# Designing an antibody Fv against ribosomal protein bL9

The target is large ribosomal subunit protein bL9 from Chloroflexota: MKVLLLQDVEHLGKAGEIKDVSGGFGRNYLLPKGFAVLATKSQVKQAEERLAAQRRKAEAARKEAEALAARLAELTLTFTVKVGEQDRLYGSVTNADIAAKLHEVAGIEIDRRKIGLEDPIKRTGEYEVPVELMSGVSSTLKVVVVGE

The starting Fv, numbered sequentially along each chain: VH: DVQLQESGPSLVKPSQTLSLTCSVTGDLFGYYSYSWIRKFPGNRLEYMGYVGRDGSATYNPSLKSRISITRDTSKNQYYLDLNSVTTEDTATYYCANKVLDYWGQGTLVTVSA VL: DIVLTQSPATLSVTPGNSVSLSCRASQSVSDNLHWYQQKSHESPRLLIKAVKTLNSGIPSRFSGSGSGTDFTLSINSVETEDFGMYFCQQSSSKHTTFGGGTKLEIK

A model of the two together, with the target as the first chain:
């Protein structure tokens, strides 16, 4: 039998979901306890439409992230900093600094923890820094650090 | 592609609050920060401010006492509230992303008794 | 606030001729200077970012130059679709500002 859950049911589902359950479990537990009601054909159709909409939204979000990844790959983030001997910075360029520069240059807000800089940059040079936008979608930022 | 659309009243009375909505498509994760700009009669552009992903806002100092820019992440909507308007606030209002490379179509708001 | 002064206020040109539009900042904005076009009944369109980088889809007859406080937008061989308003915009300070604009019109 198909039921619409009125509340979260442990090991079964969340409120608003439609589940196919044994007739005994539905009639003797879920329905009498008020945890669920019999799902109508209309309610089943609405649940299927909600799931399809969620899948379309997830695919749209992935396409948007892929487009953003392509845009990020075209950027160059330049840091002009004080340097000492042998091209060493007096400080460093961190993933937080990269996130702040990206927001300044492109208006894009990325969590600094998604910027794959294992160690702060301590020398001048050109660096390719990975950025994860979502699961399975990444880009590479070109970071250029130069002396004053 | 990110697309923006302004909505709200076209006529507001003096001393009231002007309230506009920016609806955004193409940025489901909310990667961008969004801003409001207005264009006065006579073609002068004024940057009003922006709101970040965390809901913090930065405002034009000349408007700071009467402006609020907010967001609803679940709706991908961004809001402008401008208090105590006068006829000098008559302008076309635009929303855009923070670096101003995506713009809405603009909405004319007239402030008149 | 950083004041951007654009000159001339109006520029009349015959199609096919080249023009230059000036933007002067009250203090250095480094390379944080951008150019926009706005035609009648349209939204502003980003033409050039960071002084000289053409935005995607912008014709190569547009170019930008300058640094610090003095900036120029050049249009080589003006076409009829180029008439309208042109604005410079700085992003160097927390408070973004626009120039007063230059109207490009047919002579």
């Amino acid at each position: 039998m198909k039921v619409l859950l009125l509340q979260d049911v442990e090991h079964l589902g969340k409120a608003g979901e439609i589940k196919d359950v044994s007739g005994g479990f539905g009639r003797n537990y879920l329905l009498p306890k008020g945890f669920a009601v019999l799902a109508t054909k209309s309610q089943v159709k609405q649940a299927e439409e909600r799931l399809a909409a969620q899948r379309r939204k997830a695919e749209a979000a992935r396409k948007e992230a892929e487009a953003l990844a392509a845009r990020l790959a075209e950027l160059t983030l330049t840091f002009t900093v004080k340097v000492g001997e042998q091209d060493r910075l007096y400080g460093s360029v961190t993933n937080a600094d990269i996130a702040a520069k990206l927001h300044e240059v492109a208006g894009i807000e990325i969590d600094r923890r998604k910027i794959g800089l294992e160690d702060p940059i301590k020398r001048t040079g050109e660096y390719e820094v990975p950025v994860e936008l979502m699961s399975g979608v990444s880009s590479t930022l070109k970071v250029v650090v130069v002396g004053e | 592609d990110v697309q923006l659309q302004e909505s709200g009243p076209s006529l507001v009375k003096p001393s009231q609050t002007l309230s506009l909505t920016c609806s955004v498509t193409g940025d489901l994760f909310g990667y961008y920060s969004y801003s409001w700009i207005r264009k006065f009669p006579g073609n002068r552009l004024e940057y009003m401010g922006y709101v970040g992903r965390d809901g913090s806002a930065t405002y034009n100092p000349s408007l700071k006492s009467r402006i609020s820019i907010t967001r609803d992440t679940s709706k991908n909507q961004y809001y402008l509230d401008l208090n105590s308007v006068t006829t000098e606030d008559t302008a076309t209002y635009y929303c855009a992303n923070k670096v101003l490379d995506y713009w809405g179509q603009g909405t004319l708001v007239t402030v008149s008794a | 606030d950083i004041v951007l002064t654009q000159s001339p206020a109006t520029l009349s040109v015959t199609p096919g001729n080249s023009v230059s539009l000036s933007c002067r900042a009250s203090q250095s904005v480094s390379d944080n200077l951008h150019w926009y076009q706005q035609k009648s009944h349209e939204s502003p369109r980003l033409l050039i970012k960071a002084v000289k980088t053409l935005n995607s889809g912008i014709p190569s007859r547009f170019s930008g130059s300058g640094s610090g406080t003095d900036f120029t937008l050049s249009i080589n061989s003006v076409e009829t679709e180029d008439f309208g308003m042109y604005f410079c915009q700085q992003s160097s300070s927390k408070h973004t500002t626009f120039g007063g604009g230059t109207k490009l019109e047919i002579k």

All structures and outcomes here are computed predictions, with no experimental check.

## The heavy loops and the target's E64 helix

Round 1 tries heavy Y32W/V99Q. Y32 hydrogen-bonds to target R71 and packs against it and I108, while V99 rests on target A106. The pair is predicted to weaken binding greatly. No reliable pose emerges, so the blame could lie with the bulkier ring, the polar glutamine or both.

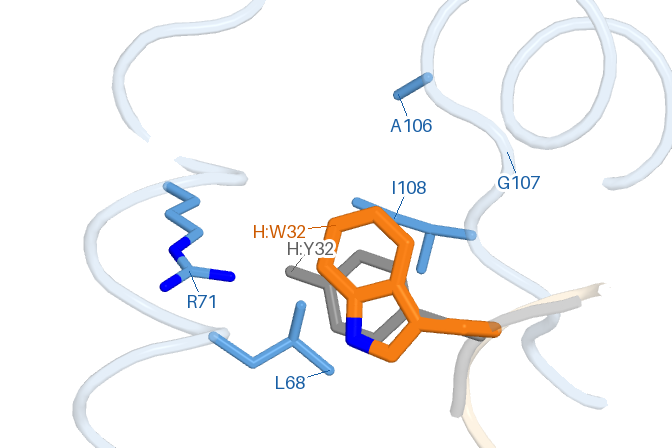
Heavy Y32W near target R71 and I108, with the old side chain gray, the new one orange and target residues blue. The close-ups each come from a single predicted structure, whose polar contacts are dashed; some don't hold up in repeat predictions, and the text doesn't count them.

Round 2 swaps heavy L28F. The leucine lies against target A60, A61 and E64, and its backbone bonds to E64. Predicted binding hardly changes, so the template stays. F28 sits farther along the helix, on E64, A67, L68 and R71, while heavy F29 leaves target A61 and M134. The gains and losses may simply cancel.

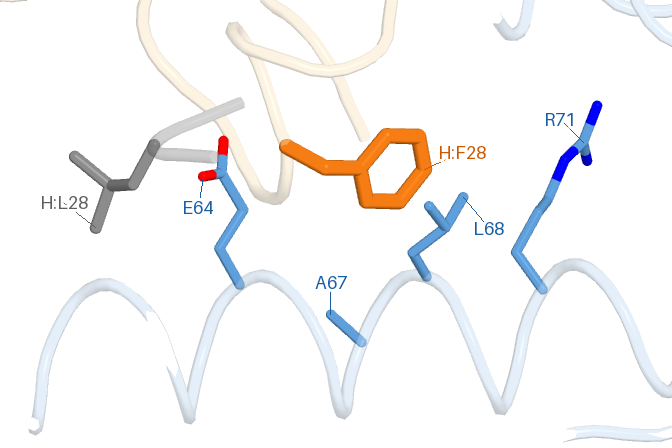
Heavy L28F by target E64, A67, L68 and R71, with the old binder laid onto the new pose.

In round 3 the swaps are heavy F29H/R53W. F29 packs on target A61 and M134, and R53 lies against target E109, hydrogen-bonding to it and its backbone. This variant is predicted to bind far more weakly, and has no dependable pose. Losing a hydrophobic ring or a positive charge beside a glutamate could each be costly.

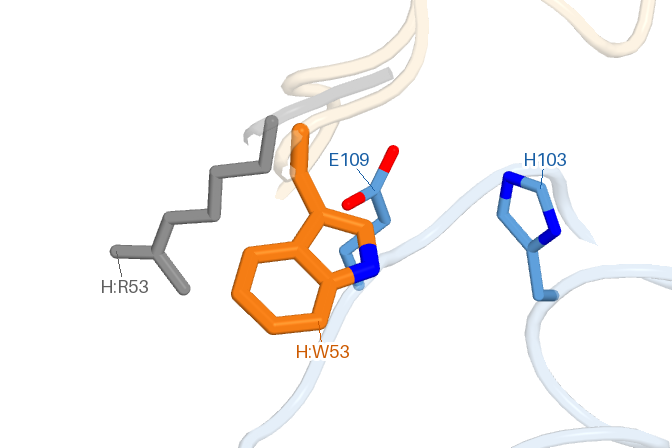
Heavy R53W near target H103 and E109, laid onto the earlier design's pose.

Round 4 combines heavy L28F/K98Y, replacing the leucine on target A60, A61 and E64 and a lysine touching target H103 and G107. The combination is expected to help and becomes the template. F28 covers E64, A67 and L68, and Y98 keeps the lysine's partners. Since L28F alone was neutral, K98Y probably makes the difference, perhaps because a flat ring fits against histidine and glycine better than a flexible, charged chain.

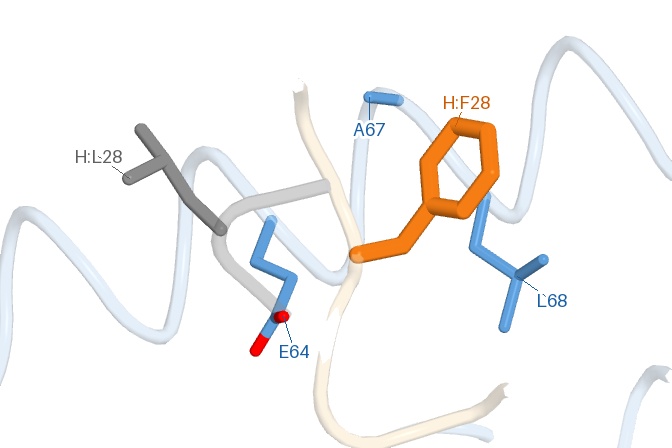
Heavy L28F by target E64, A67 and L68, with the old binder laid onto the new pose.

Round 5 tests heavy F28M, removing the ring from target E64, A67 and L68. The swap is predicted to weaken binding. M28 turns toward target K57 and A61, and heavy F29 and G30 lose their backbone bonds to E64. The loop seems to slip back toward its starting arrangement.

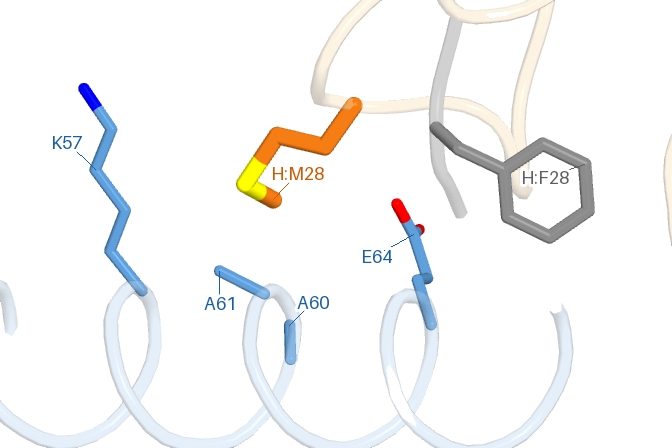
Heavy F28M by target K57, A60, A61 and E64, with the old binder laid onto the new pose.

## Around the target's G107 loop

Round 6 brings heavy Y32P/V99G, at residues packing on target I108 and A106 respectively. Together they are expected to hurt badly, and the model cannot settle on a pose. Proline may distort the CDR-H1 backbone, and glycine leaves no side chain to cover A106.

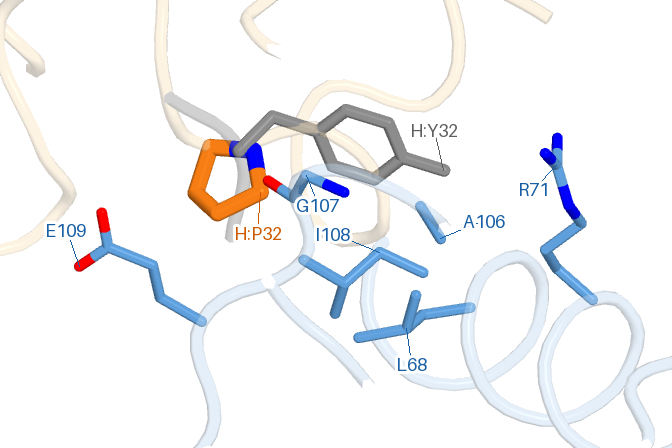
Heavy Y32P near target I108 and its neighbors, laid onto the earlier design's pose.

Round 7 is heavy S33T. The serine hydrogen-bonds to target H103 and E109, and pairs backbone to backbone with G107. The variant is predicted to bind more tightly and takes over as the template. T33 keeps all these bonds, while heavy Y50 loses touch with H103, so the contacts don't explain the gain. Threonine's branching might steady the local conformation.

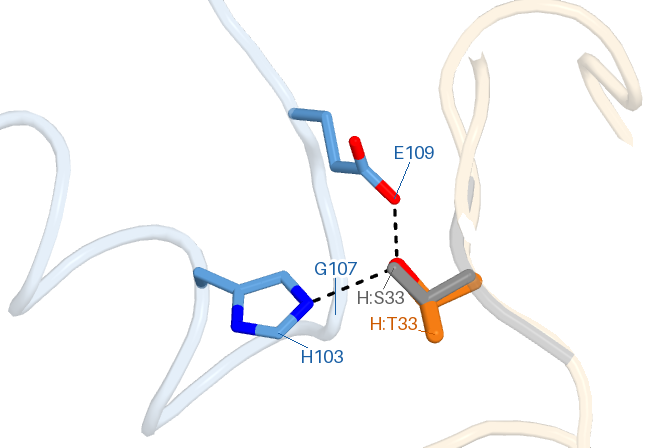
Heavy S33T with target H103, G107 and E109.

## CDR-H1 and the edges of the interface

Round 8 pairs heavy G30R/Y31A. The backbone of G30 bonds to target E64, and Y31 nestles among target E64, A65, L68 and I110 while pairing with the E109 backbone. Weaker binding is predicted. R30 forms a salt bridge with E64, and A31 keeps the backbone pairing but packs only on L68. Losing the ring that spans helix and loop probably outweighs the new charge pair.

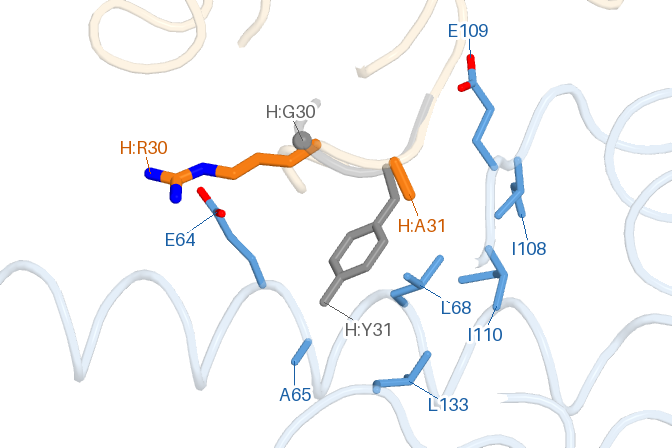
Heavy G30R/Y31A by target E64, A65, L68, E109 and I110.

For round 9 the swaps are heavy F28R/F29M. F28 now lies on target E64, A67, L68 and R71, and F29 offers a backbone bond to E64. Predicted binding is about the same, and the template is kept. R28 packs only on E64, which M29 just grazes. The thinner contacts don't explain the result, though neither ring appears indispensable.

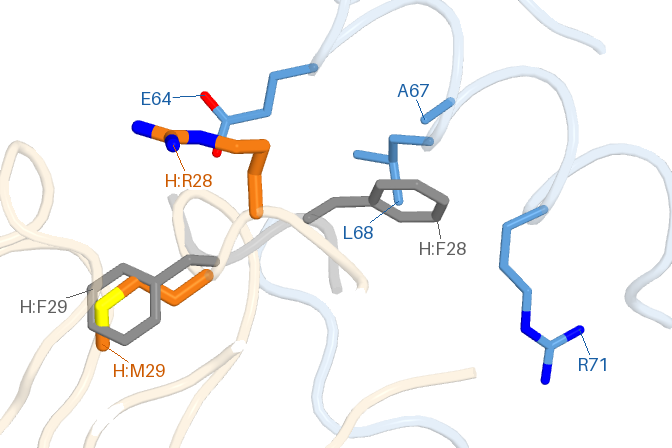
Heavy F28R/F29M by target E64, A67, L68 and R71.

Round 10 tries heavy F28V/V99Y, changing that same helix-facing ring and the valine on target A106. The pair is predicted to weaken binding sharply, with no trustworthy pose. Every variant lacking V99 has fared this way, which suggests a snug fit at A106, although each carried another swap.

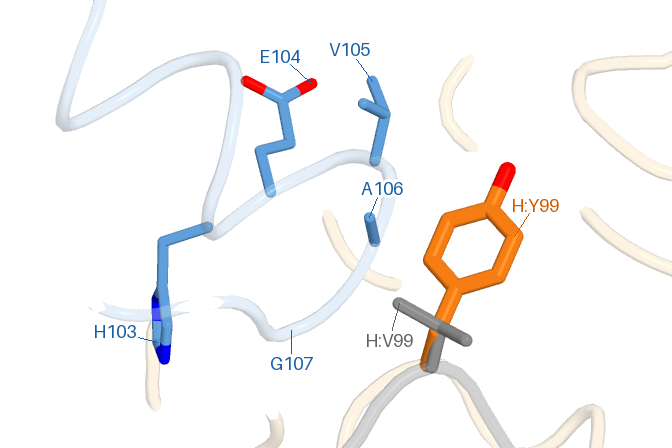
Heavy V99Y near target A106 and its neighbors, laid onto the earlier design's pose.

Round 11 joins heavy G30R with light N32K. The glycine has only its backbone bond to target E64, and the asparagine scarcely reaches target E104. These swaps are predicted to strengthen binding, and both enter the template. Heavy R30 keeps the backbone bond, packs on A61 and E64, and forms a salt bridge with E64. Light K32 forms another with E104. Long, positive side chains plausibly suit both glutamates, but their shares of the gain are unknown.

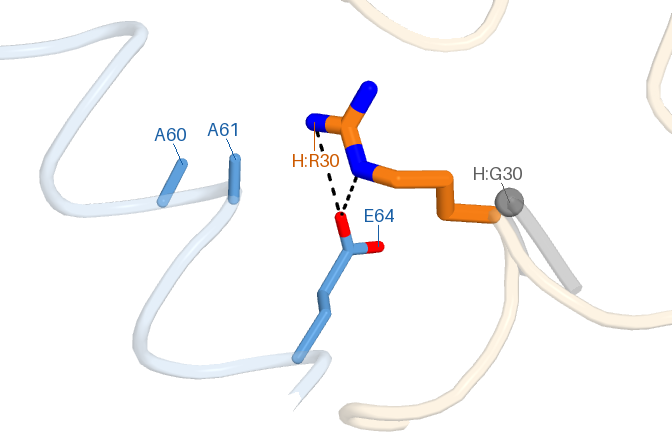
Heavy G30R with target A60, A61 and E64.

Round 12 makes heavy F28R/Y98A. F28 rests on target A67, L68 and R71, and Y98 on target H103 and G107. The change is expected to hurt. R28 ends up beside the like-charged R71, A98 barely reaches G107, and heavy T33 loses its hydrogen bond to target E109. Arginine at 28 was tolerated in round 9, which points toward the missing tyrosine, though repulsion may contribute here.

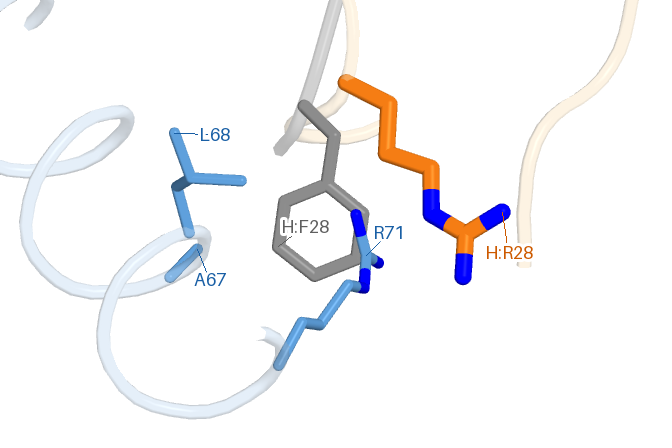
Heavy F28R by target A67, L68 and R71.

Round 13 tests heavy D27M/T33V. D27 touches target A67, while T33 bonds to target H103, E109 and the G107 backbone. This design is predicted to bind more weakly. M27 finds no lasting contact, and V33 keeps the backbone pairing but loses the bonds to H103 and E109. Valine has threonine's shape without its hydroxyl, making that group a likely, though not isolated, cause.

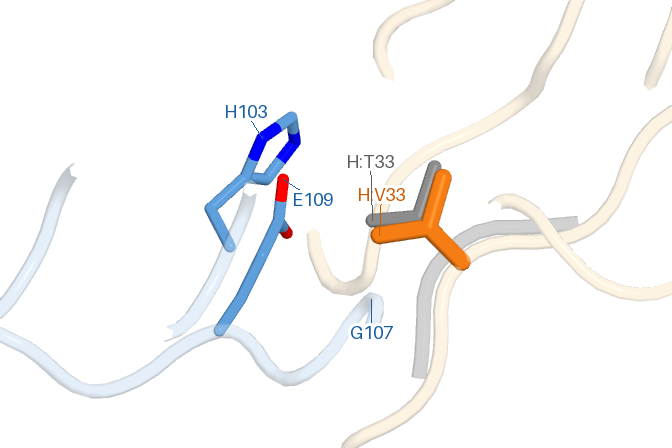
Heavy T33V with target H103, G107 and E109.

Round 14 swaps heavy D27E/Y32G, at residues packing on target A67 and I108 respectively. No real change in binding is expected, so the template stands. E27 brushes target E64, and G32 only skims G107 and E109. Heavy F28 now reaches I108, perhaps standing in for the lost ring.

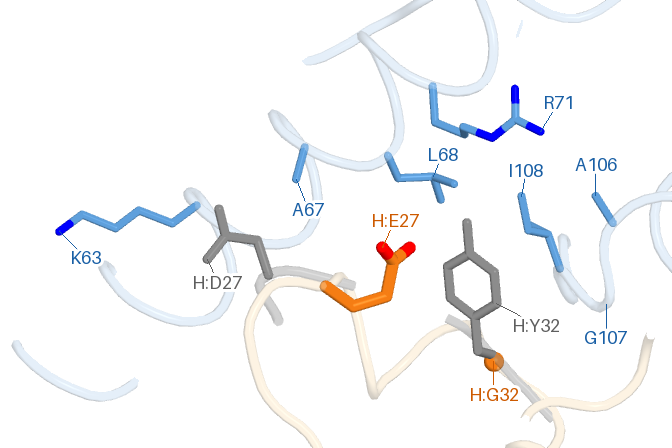
Heavy D27E/Y32G near target A67, R71, G107 and I108.

## The interface as a whole

The best design is the round 11 template, carrying heavy L28F/G30R/S33T/K98Y and light N32K. It has a confidently modelled interface and is predicted to bind far more tightly than the start.

Its sequence is: VH: DVQLQESGPSLVKPSQTLSLTCSVTGDFFRYYTYSWIRKFPGNRLEYMGYVGRDGSATYNPSLKSRISITRDTSKNQYYLDLNSVTTEDTATYYCANYVLDYWGQGTLVTVSA VL: DIVLTQSPATLSVTPGNSVSLSCRASQSVSDKLHWYQQKSHESPRLLIKAVKTLNSGIPSRFSGSGSGTDFTLSINSVETEDFGMYFCQQSSSKHTTFGGGTKLEIK

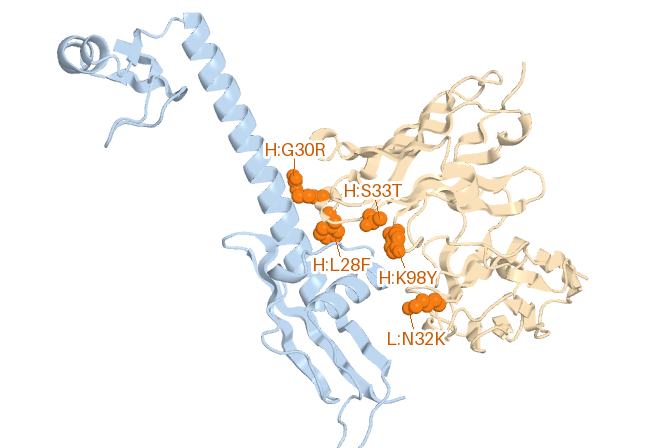
The final complex, with the target pale blue, the binder pale orange and side chains that differ from the start as orange spheres.

The predictions favor a binder that spans the target's E64 helix and G107 loop. At the center, they favor tyrosine at heavy 31 against target L68 and I110, threonine at heavy 33 bonding to target H103 and E109, tyrosine at heavy 98 over H103 and G107, and a compact valine at heavy 99 on target A106. Around these, they favor positive residues facing glutamates: heavy R30 at target E64, light K32 at E104 and heavy R53 at E109. Phenylalanine suits heavy 28, though that position and heavy 27, 29 and 32 tolerate some changes.

The predictions argue against methionine at heavy 28. On the less certain evidence of paired swaps, they also disfavor trimming heavy 31 or 98 to alanine, removing the hydroxyl at heavy 33, and replacing heavy R53 or V99.